The target is a bacterial DUF1269 domain-containing family protein.

Target sequence: MKEDSMLGPIDYIAVSFKGNNFDGSVLKALADATERGLIRVVDLVFVIKDADGKVEWAEIEDQEDDLKEVGKLLGHKGDLPLLTEDDVQKLGAQMPNDTSAGILVIEQLWAIPLKKALLHVGGELLAEGRIHPDKVSAAVEEFEQQK

Starting minibinder: RRYRVVFSEEGAGNPDYESFRRRVNRQLGSLDADDPDDREFARLFFAMLRKIYRRRYPGVTDGMSPEVVAQ

Co-folded model of the target and the binder:
């Protein structure tokens, strides 16, 4: 059995910012997690919607001079086409005017050694998925009531 | 000290260009050039904005450049 070319789970986070309420702490958190080998940034997209509703956006790519060093810092590996222009435009349409947003696509590198170990002992992946936040919240509330 | 972007005057008077200029400088105004984390984020943000600028205004010869100002 070959275990090469395994990907960790891939998640996305889309966050909207009103005005200029973001700072360097976001990038520092990403860089720290990347440096520790916990995650890799698969894609990063900035979306800007002006007061008139005009949407403009840019995507990080490791082949651009100005972005090459930032991409390396974040562990950006390449152009995996998980976000399409239509996805970005749909997000832009839902954004309030005079806001900006970031779309971050992350691979969870920490999970790869676990998946490899399970496959090595003869396990087969039957399913994987994300538990809906509403179900998680309900479970936490039920647990707290049993204390 | 704050970040600012100096834009070419070739676009002056174009409402679309002026709107972009105002938006960019409003978004950079909260970053502190003396904070190392803000400096790194500014590098990323400016690089992303430069991609948008080059795509949108390829004929503007002077382009845009970063500046740090005391305010």
């Amino acid at each position: 059995m070959k275990e090469d070319s395994m990907l960790g789970p891939i998640d996305y986070i889309a966050v909207s910012f009103k005005g200029n309420n973001f700072d360097g702490s976001v990038l520092k958190a990403l860089a720290d997690a990347t440096e520790r080998g916990l995650i890799r940034v698969v894609d990063l997209v900035f979306v800007i919607k002006d007061a008139d509703g005009k949407v403009e956006w840019a995507e990080i790519e490791d082949q651009e001079d100005d972005l090459k060093e930032v991409g390396k810092l974040l562990g950006h590996k390449g152009d995996l086409p998980l976000l399409t222009e239509d996805d970005v435009q749909k997000l832009g349409a839902q954004m309030p005017n005079d806001t900006s947003a970031g779309i971050l696509v992350i691979e969870q590198l920490w999970a790869i050694p676990l998946k490899k170990a399970l496959l090595h002992v003869g396990g087969e992946l039957l399913a994987e998925g994300r538990i809906h936040p509403d179900k998680v919240s309900a479970a936490v509330e039920e647990f707290e009531q049993q204390k | 000290r704050r970040y600012r972007v100096v834009f070419s005057e070739e676009g002056a008077g174009n409402p679309d260009y002026e709107s972009f200029r105002r938006r960019v400088n409003r978004q950079l105004g909260s970053l502190d050039a003396d904070d190392p984390d803000d400096r790194e984020f500014a590098r990323l943000f400016f690089a992303m904005l430069r991609k948008i600028y080059r795509r949108r205004y390829p004929g503007v010869t002077d382009g845009m450049s970063p500046e740090v100002v005391a305010q």

All structures and binding effects described here are computed predictions, not measurements.

## Mutant 1: Q27I/F45L

Q27I/F45L is predicted to strengthen binding relative to the starting design. On binder helix 1, Gln27 hydrogen-bonds to target Ser100, whereas Ile27 packs against target Phe46. On helix 2, Leu45 touches that same ring, as Phe45 does before it. A nonpolar cluster around the ring may be worth more than the hydrogen bond, though neither replacement is tested alone. This mutant becomes the baseline, the best design so far, on which further replacements are made and judged.

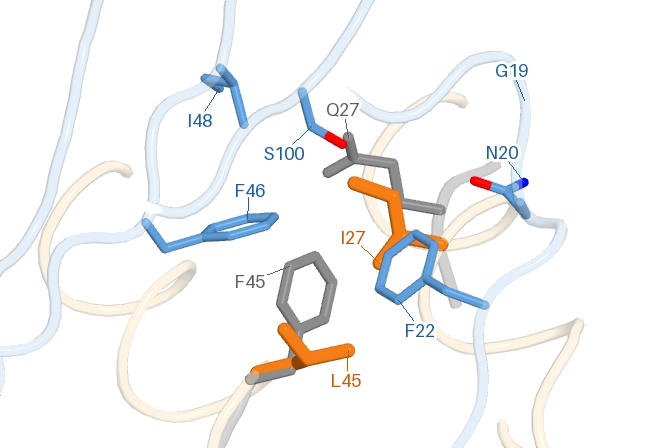
Q27I/F45L, with old side chains in gray, new ones in orange and target residues, including Phe46 and Ser100, in blue. Throughout, dashed lines are the polar contacts of just the one model drawn; the discussion ignores those that don't recur across predictions.

## Mutant 2: S30Q/K51A

With S30Q/K51A, predicted binding is stronger. Gln30 on helix 1 keeps serine's contact with target Asn20 and adds hydrogen bonds to the loop backbone at Asn20, Asn21 and Phe22. On helix 2, Ala51 touches only target Asp62, giving up lysine's packing, its hydrogen bond to the Glu59 backbone and its salt bridge to Glu61. Binder Arg43 and Arg55 gain salt bridges to target Asp66 and Asp62, respectively, which may help offset that loss. Both replacements enter the baseline.

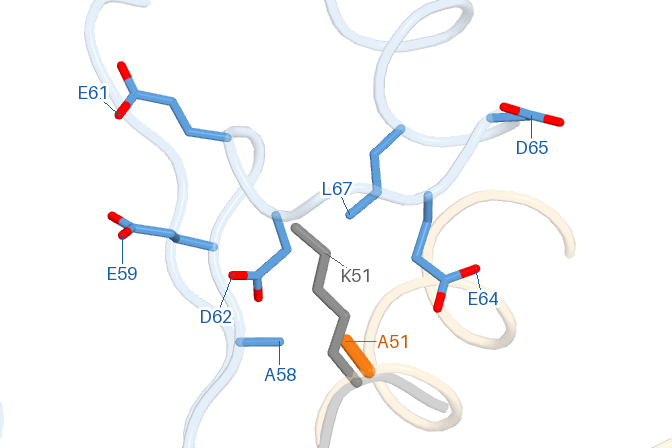
K51A beside target Ala58, Glu59, Glu61 and Asp62.

## Mutant 3: R23W/I52F

R23W/I52F is predicted to destabilize the complex severely. In the baseline, binder Arg23 pairs with target Asp98 and hydrogen-bonds to the Lys49 backbone, while binder Ile52 lies against the target strands at Ile48, Glu56, Trp57 and Ala58. The mutant cannot be placed reliably, so its contacts are unknown. The aromatic rings may be too bulky for these sites beside target Ile48. Neither is kept.

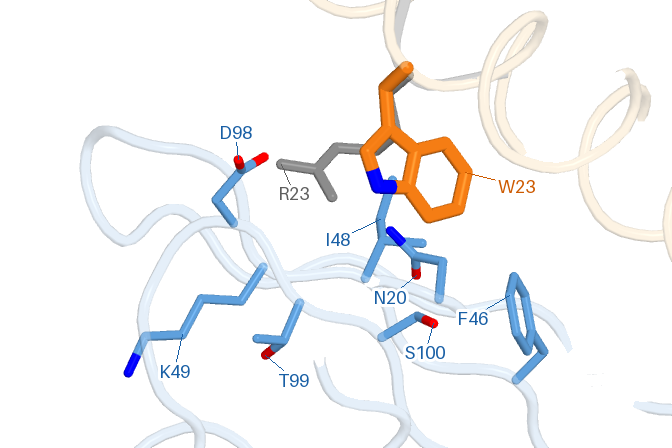
R23W overlaid on the baseline pose, near target Ile48, Lys49 and Asp98.

## Mutant 4: F41R/R43Y

The helix 2 pair F41R/R43Y is computed to be highly unfavorable. Binder Phe41 normally covers target Phe22, Asp23, Gly24 and Leu27, and binder Arg43 forms a salt bridge with target Asp66. No trustworthy arrangement emerges for the mutant. Burying a charge where the phenyl ring sits is a plausible cost, and tyrosine cannot supply the salt bridge. The baseline stands.

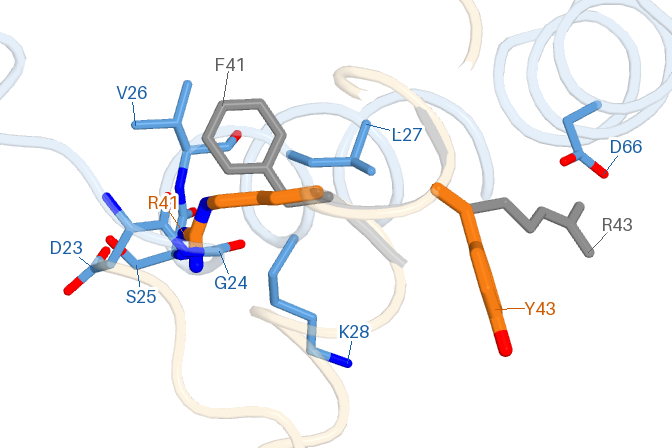
F41R/R43Y superimposed on the baseline pose, with target Gly24, Leu27 and Asp66.

## Mutant 5: R23L/Q30S/A51R

R23L/Q30S/A51R is predicted to improve binding. Binder Leu23 retains the packing on target Ile48 but drops arginine's contacts with Lys49, Asp50 and Asp98. Binder Ser30 touches target Asn21 and, of glutamine's backbone hydrogen bonds, keeps the one to Phe22. Binder Arg51 extends beyond alanine's reach to target Ala58 and forms a salt bridge with Asp62.

A compact hydrophobe on the strand and a positive charge by the acidic loop may outweigh the lost polar contacts, but their contributions cannot be separated. All three replacements carry forward.

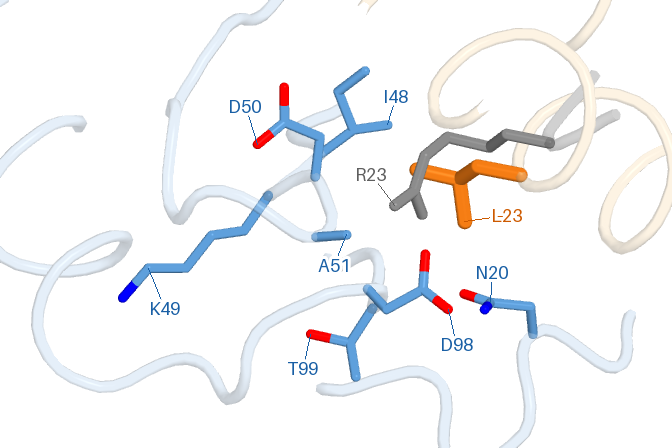
R23L near target Ile48, Lys49, Asp50 and Asp98.

## Mutant 6: L31Q/M48I

For L31Q/M48I, predicted binding is much weaker. In the binder's loop, Leu31 rests on target Phe22 and Asp23, whereas Gln31 offers only a hydrogen bond to the Phe22 backbone. On helix 2, Met48 spans target Phe46, Ala58, Glu59 and Ile60, but Ile48 reaches just Phe46. The shorter, branched side chain probably cannot follow methionine's path across the strands. Both sites lose packing, and neither replacement is retained.

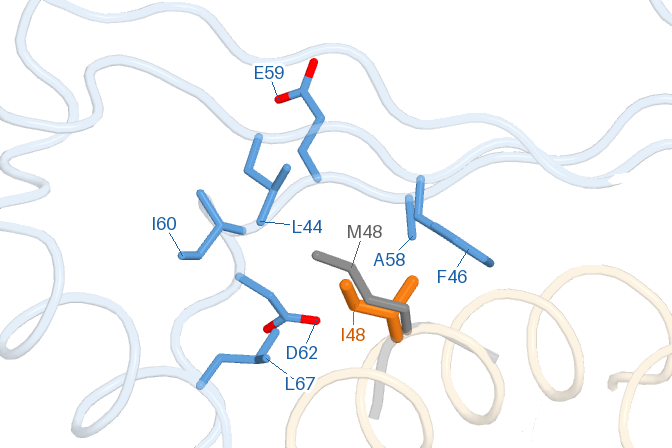
M48I facing target Phe46, Ala58, Glu59 and Ile60.

## Mutant 7: R26P/R51K

R26P/R51K is predicted to impair binding greatly. Binder Arg26 forms a salt bridge with target Asp98, while Pro26 merely grazes target Asn20. Proline also lacks the amide hydrogen needed for helical hydrogen bonding and may distort helix 1. Binder Lys51 stays engaged, exchanging arginine's salt bridge to target Asp62 for one to Glu61 and bonding to the Glu59 backbone. Proline is therefore the likelier cause, though it is not isolated. The baseline is unchanged.

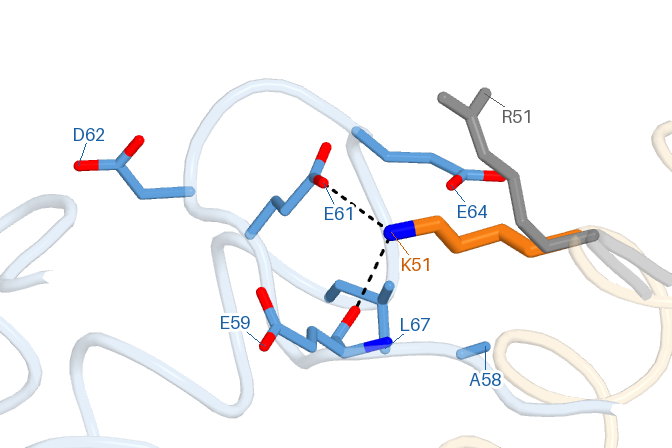
R51K among target Glu59, Glu61, Asp62 and Leu67.

## Mutant 8: F20V/L31H/L49V

F20V/L31H/L49V is computed to be strongly unfavorable and is set aside. In the baseline, binder Phe20 touches target Ile48, binder Leu31 covers target Phe22 and Asp23, and binder Leu49 meets target Phe46. The mutant's position on the target is too uncertain to assign contacts. The valines are smaller than what they replace and histidine is more polar, so nonpolar packing may erode in several places at once.

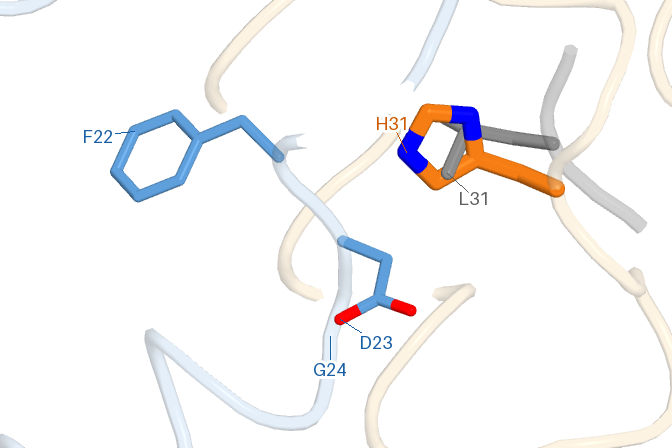
L31H next to target Phe22, Asp23 and Gly24.

## Mutant 9: I27V/E40H/R51K

I27V/E40H/R51K is predicted to weaken binding. Binder Val27 still meets target Phe22 and Phe46 but lacks isoleucine's contact with Asn20. Binder His40, like the glutamate it replaces, hardly reaches the target. Binder Lys51 lies against target Ala58 and Asp62, this time without a salt bridge. The missing charge pair and thinner packing could account for the decline, and the baseline stays as it is.

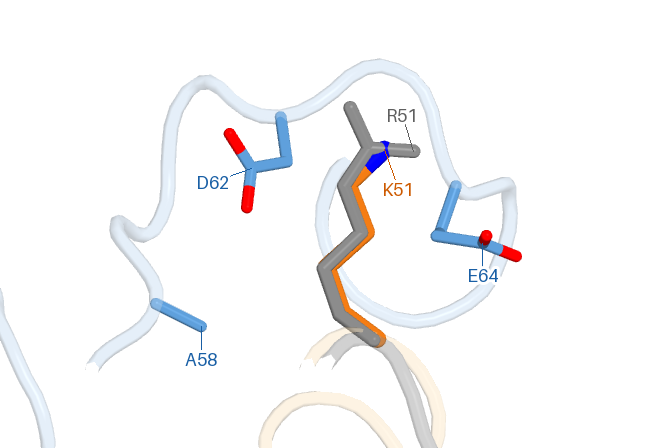
R51K with target Ala58, Asp62 and Glu64.

## Mutant 10: S19R/F41A/R51S

With S19R/F41A/R51S, predicted binding is far weaker, and no dependable model of the complex results. Binder Ser19 only skims target Asp50 and Ala51, so there is little to lose there. However, alanine is too small to replace binder Phe41 across target Phe22, Asp23, Gly24, Val26 and Leu27, and serine cannot reproduce binder Arg51's salt bridge. Since an earlier baseline tolerates alanine at position 51, loss of the ring is the main suspect. None of these is adopted.

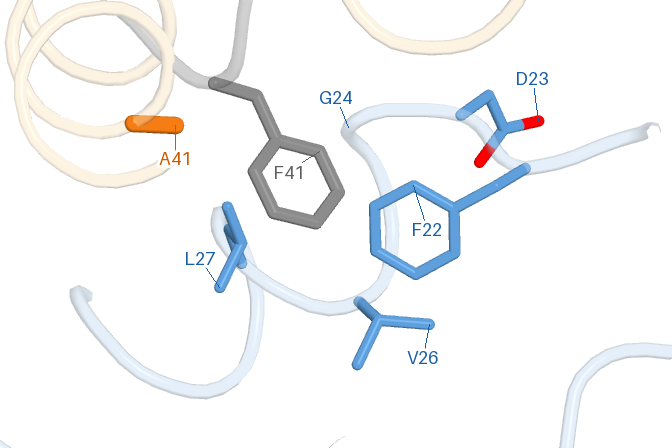
F41A opposite target Phe22, Gly24, Val26 and Leu27.

## Mutant 11: L23Q/D37T/E40V

L23Q/D37T/E40V is predicted to destabilize the complex markedly and is dropped. Binder Gln23 trades leucine's packing on target Ile48 for hydrogen bonds to the Lys49 and Thr99 backbone. On helix 2, Thr37 keeps aspartate's contacts with target Gly24 and Lys28, and Val40 turns a marginal contact into packing on target Leu27 and Leu73. Binder Phe41 also loses target Val26. The lost nonpolar contacts may matter, but the contacts do not readily explain so large an effect.

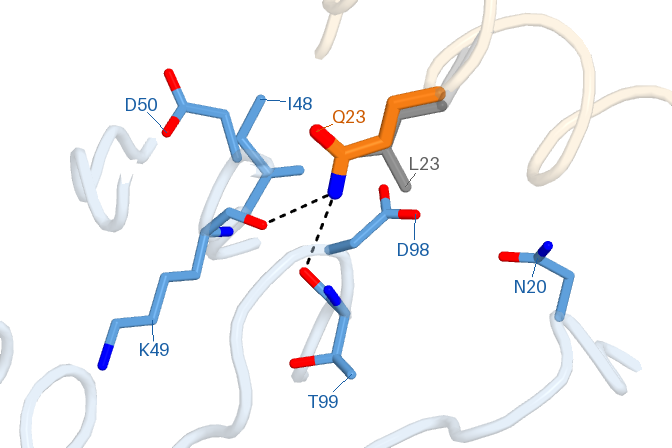
L23Q near target Ile48, Lys49 and Thr99.

## Mutant 12: L23Y/L44R

L23Y/L44R is computed to be very unfavorable. Binder Leu23 and Leu44 sit on aliphatic target residues, Ile48 and Val70 respectively, and the mutant has no reliably modelled placement. Tyrosine may be too broad and rigid for position 23, as tryptophan may be in mutant 3, while arginine at 44 would bring a charge onto a nonpolar part of a target helix. The baseline keeps both leucines.

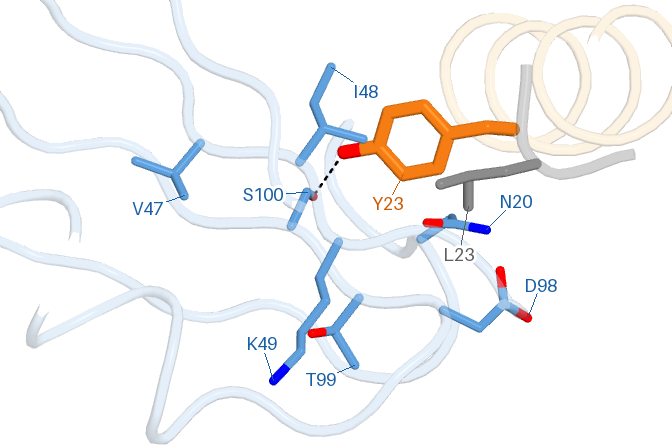
L23Y beside target Ile48, Asp98 and Thr99.

## Mutant 13: F20Y/F41L

F20Y/F41L is predicted to impair binding. Binder Tyr20 preserves phenylalanine's contact with target Ile48. Binder Leu41 still covers target Phe22, Asp23 and Gly24 but falls short of Val26 and Leu27, and binder Ile27 and Ser30 lose their hold on target Phe22. The penalty is smaller than in the mutants carrying arginine or alanine at 41, suggesting that leucine partly substitutes for the ring. Both phenylalanines stay.

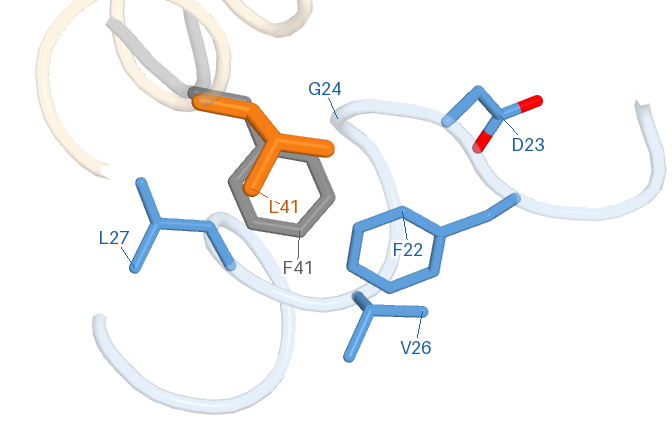
F41L facing target Phe22, Asp23, Val26 and Leu27.

## Mutant 14: R55V/R56W

R55V/R56W is predicted to weaken binding sharply. Toward the end of helix 2, baseline Arg55 hydrogen-bonds to the backbone of target Trp57, and its neighbor Arg56 pairs with target Asp50 and Glu56, despite lying near the positive Lys54. The mutant's binding geometry is unresolved, but its hydrophobic side chains seem poorly suited to this polar, largely acidic surface. The arginines are retained.

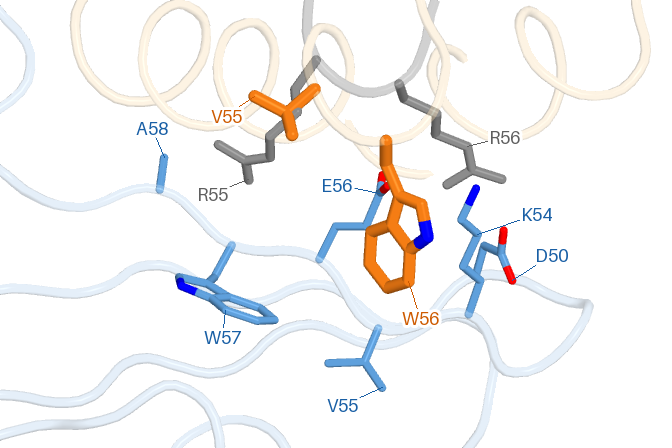
R55V/R56W mapped onto the baseline pose, near target Asp50, Glu56 and Trp57.

## Mutant 15: R26T/R51K/R55Y

Predicted binding with R26T/R51K/R55Y is weaker. Binder Thr26 gives up the salt bridge to target Asp98, and binder Tyr55 only brushes target Trp57 instead of bonding to its backbone. Binder Lys51 leaves target Asp62 for salt bridges with Glu61 and Glu64 and a hydrogen bond to the Glu59 backbone, while binder Arg43 pairs with target Glu69. These gains apparently fail to cover the losses, and the baseline holds.

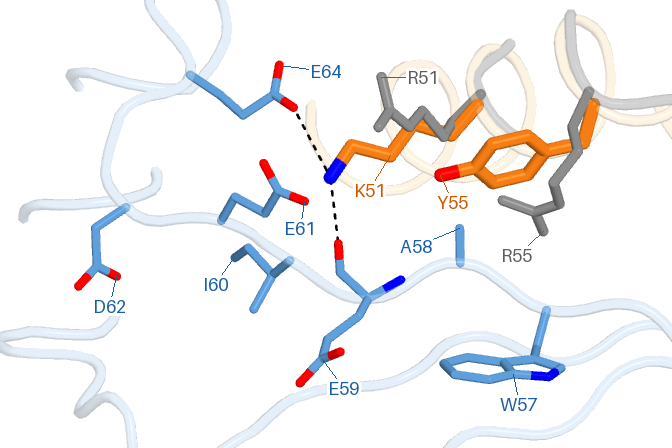
R51K/R55Y alongside target Trp57, Glu59, Glu61 and Glu64.

## Mutant 16: S19R/S30G

S19R/S30G is computed to be unfavorable and is not carried forward. Binder Arg19 gains a salt bridge to target Asp52, where serine makes little contact. Binder Gly30, however, has no stable partner, losing serine's packing on target Asn21 and its hydrogen bond to the Phe22 backbone. That loss, together with glycine's tendency to loosen a helix, may outweigh a peripheral charge pair.

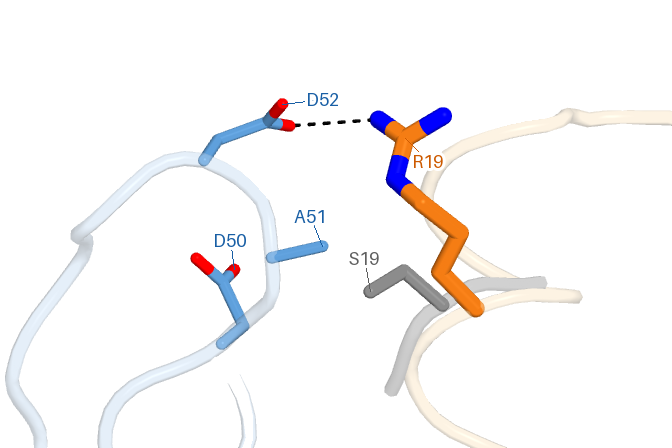
S19R by target Asp50, Ala51 and Asp52.

## Final design and target preferences

Mutant 5 ranks highest, with predicted binding far stronger than the starting design's and a confidently modelled interface. Its net replacements are R23L/Q27I/F45L/K51R.

Final sequence: RRYRVVFSEEGAGNPDYESFRRLVNRILGSLDADDPDDREFARLLFAMLRRIYRRRYPGVTDGMSPEVVAQ

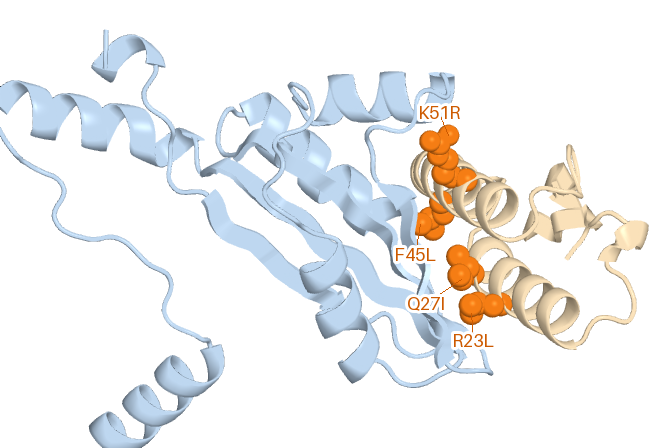
The final complex, with the target in pale blue, the binder in pale orange and side chains that differ from the start as orange spheres.

The predictions favor a nonpolar center with polar contacts around it, although every mutant combines replacements, so individual preferences are inferred. Binder Ile27, Leu45, Met48 and Leu49 gather around target Phe46, while binder Phe20, Leu23 and Ile52 cover target Ile48. Binder position 41 appears to need a phenyl ring, position 48 a long, flexible hydrophobe, and positions 31 and 44 leucine-like side chains for target Phe22 and Val70.

Around this center, the predictions favor arginines at binder positions 26, 51 and 56, facing target Asp98, Asp62 and the Asp50 and Glu56 pair, respectively. Positions 30 and 55 suit side chains that can hydrogen-bond to the target backbone.

They disfavor shortened, polar or charged side chains in the center, aromatic rings at binder positions 23 and 52, and proline or glycine in helix 1. New hydrogen bonds or salt bridges do not reliably improve predicted binding when established contacts are lost alongside them.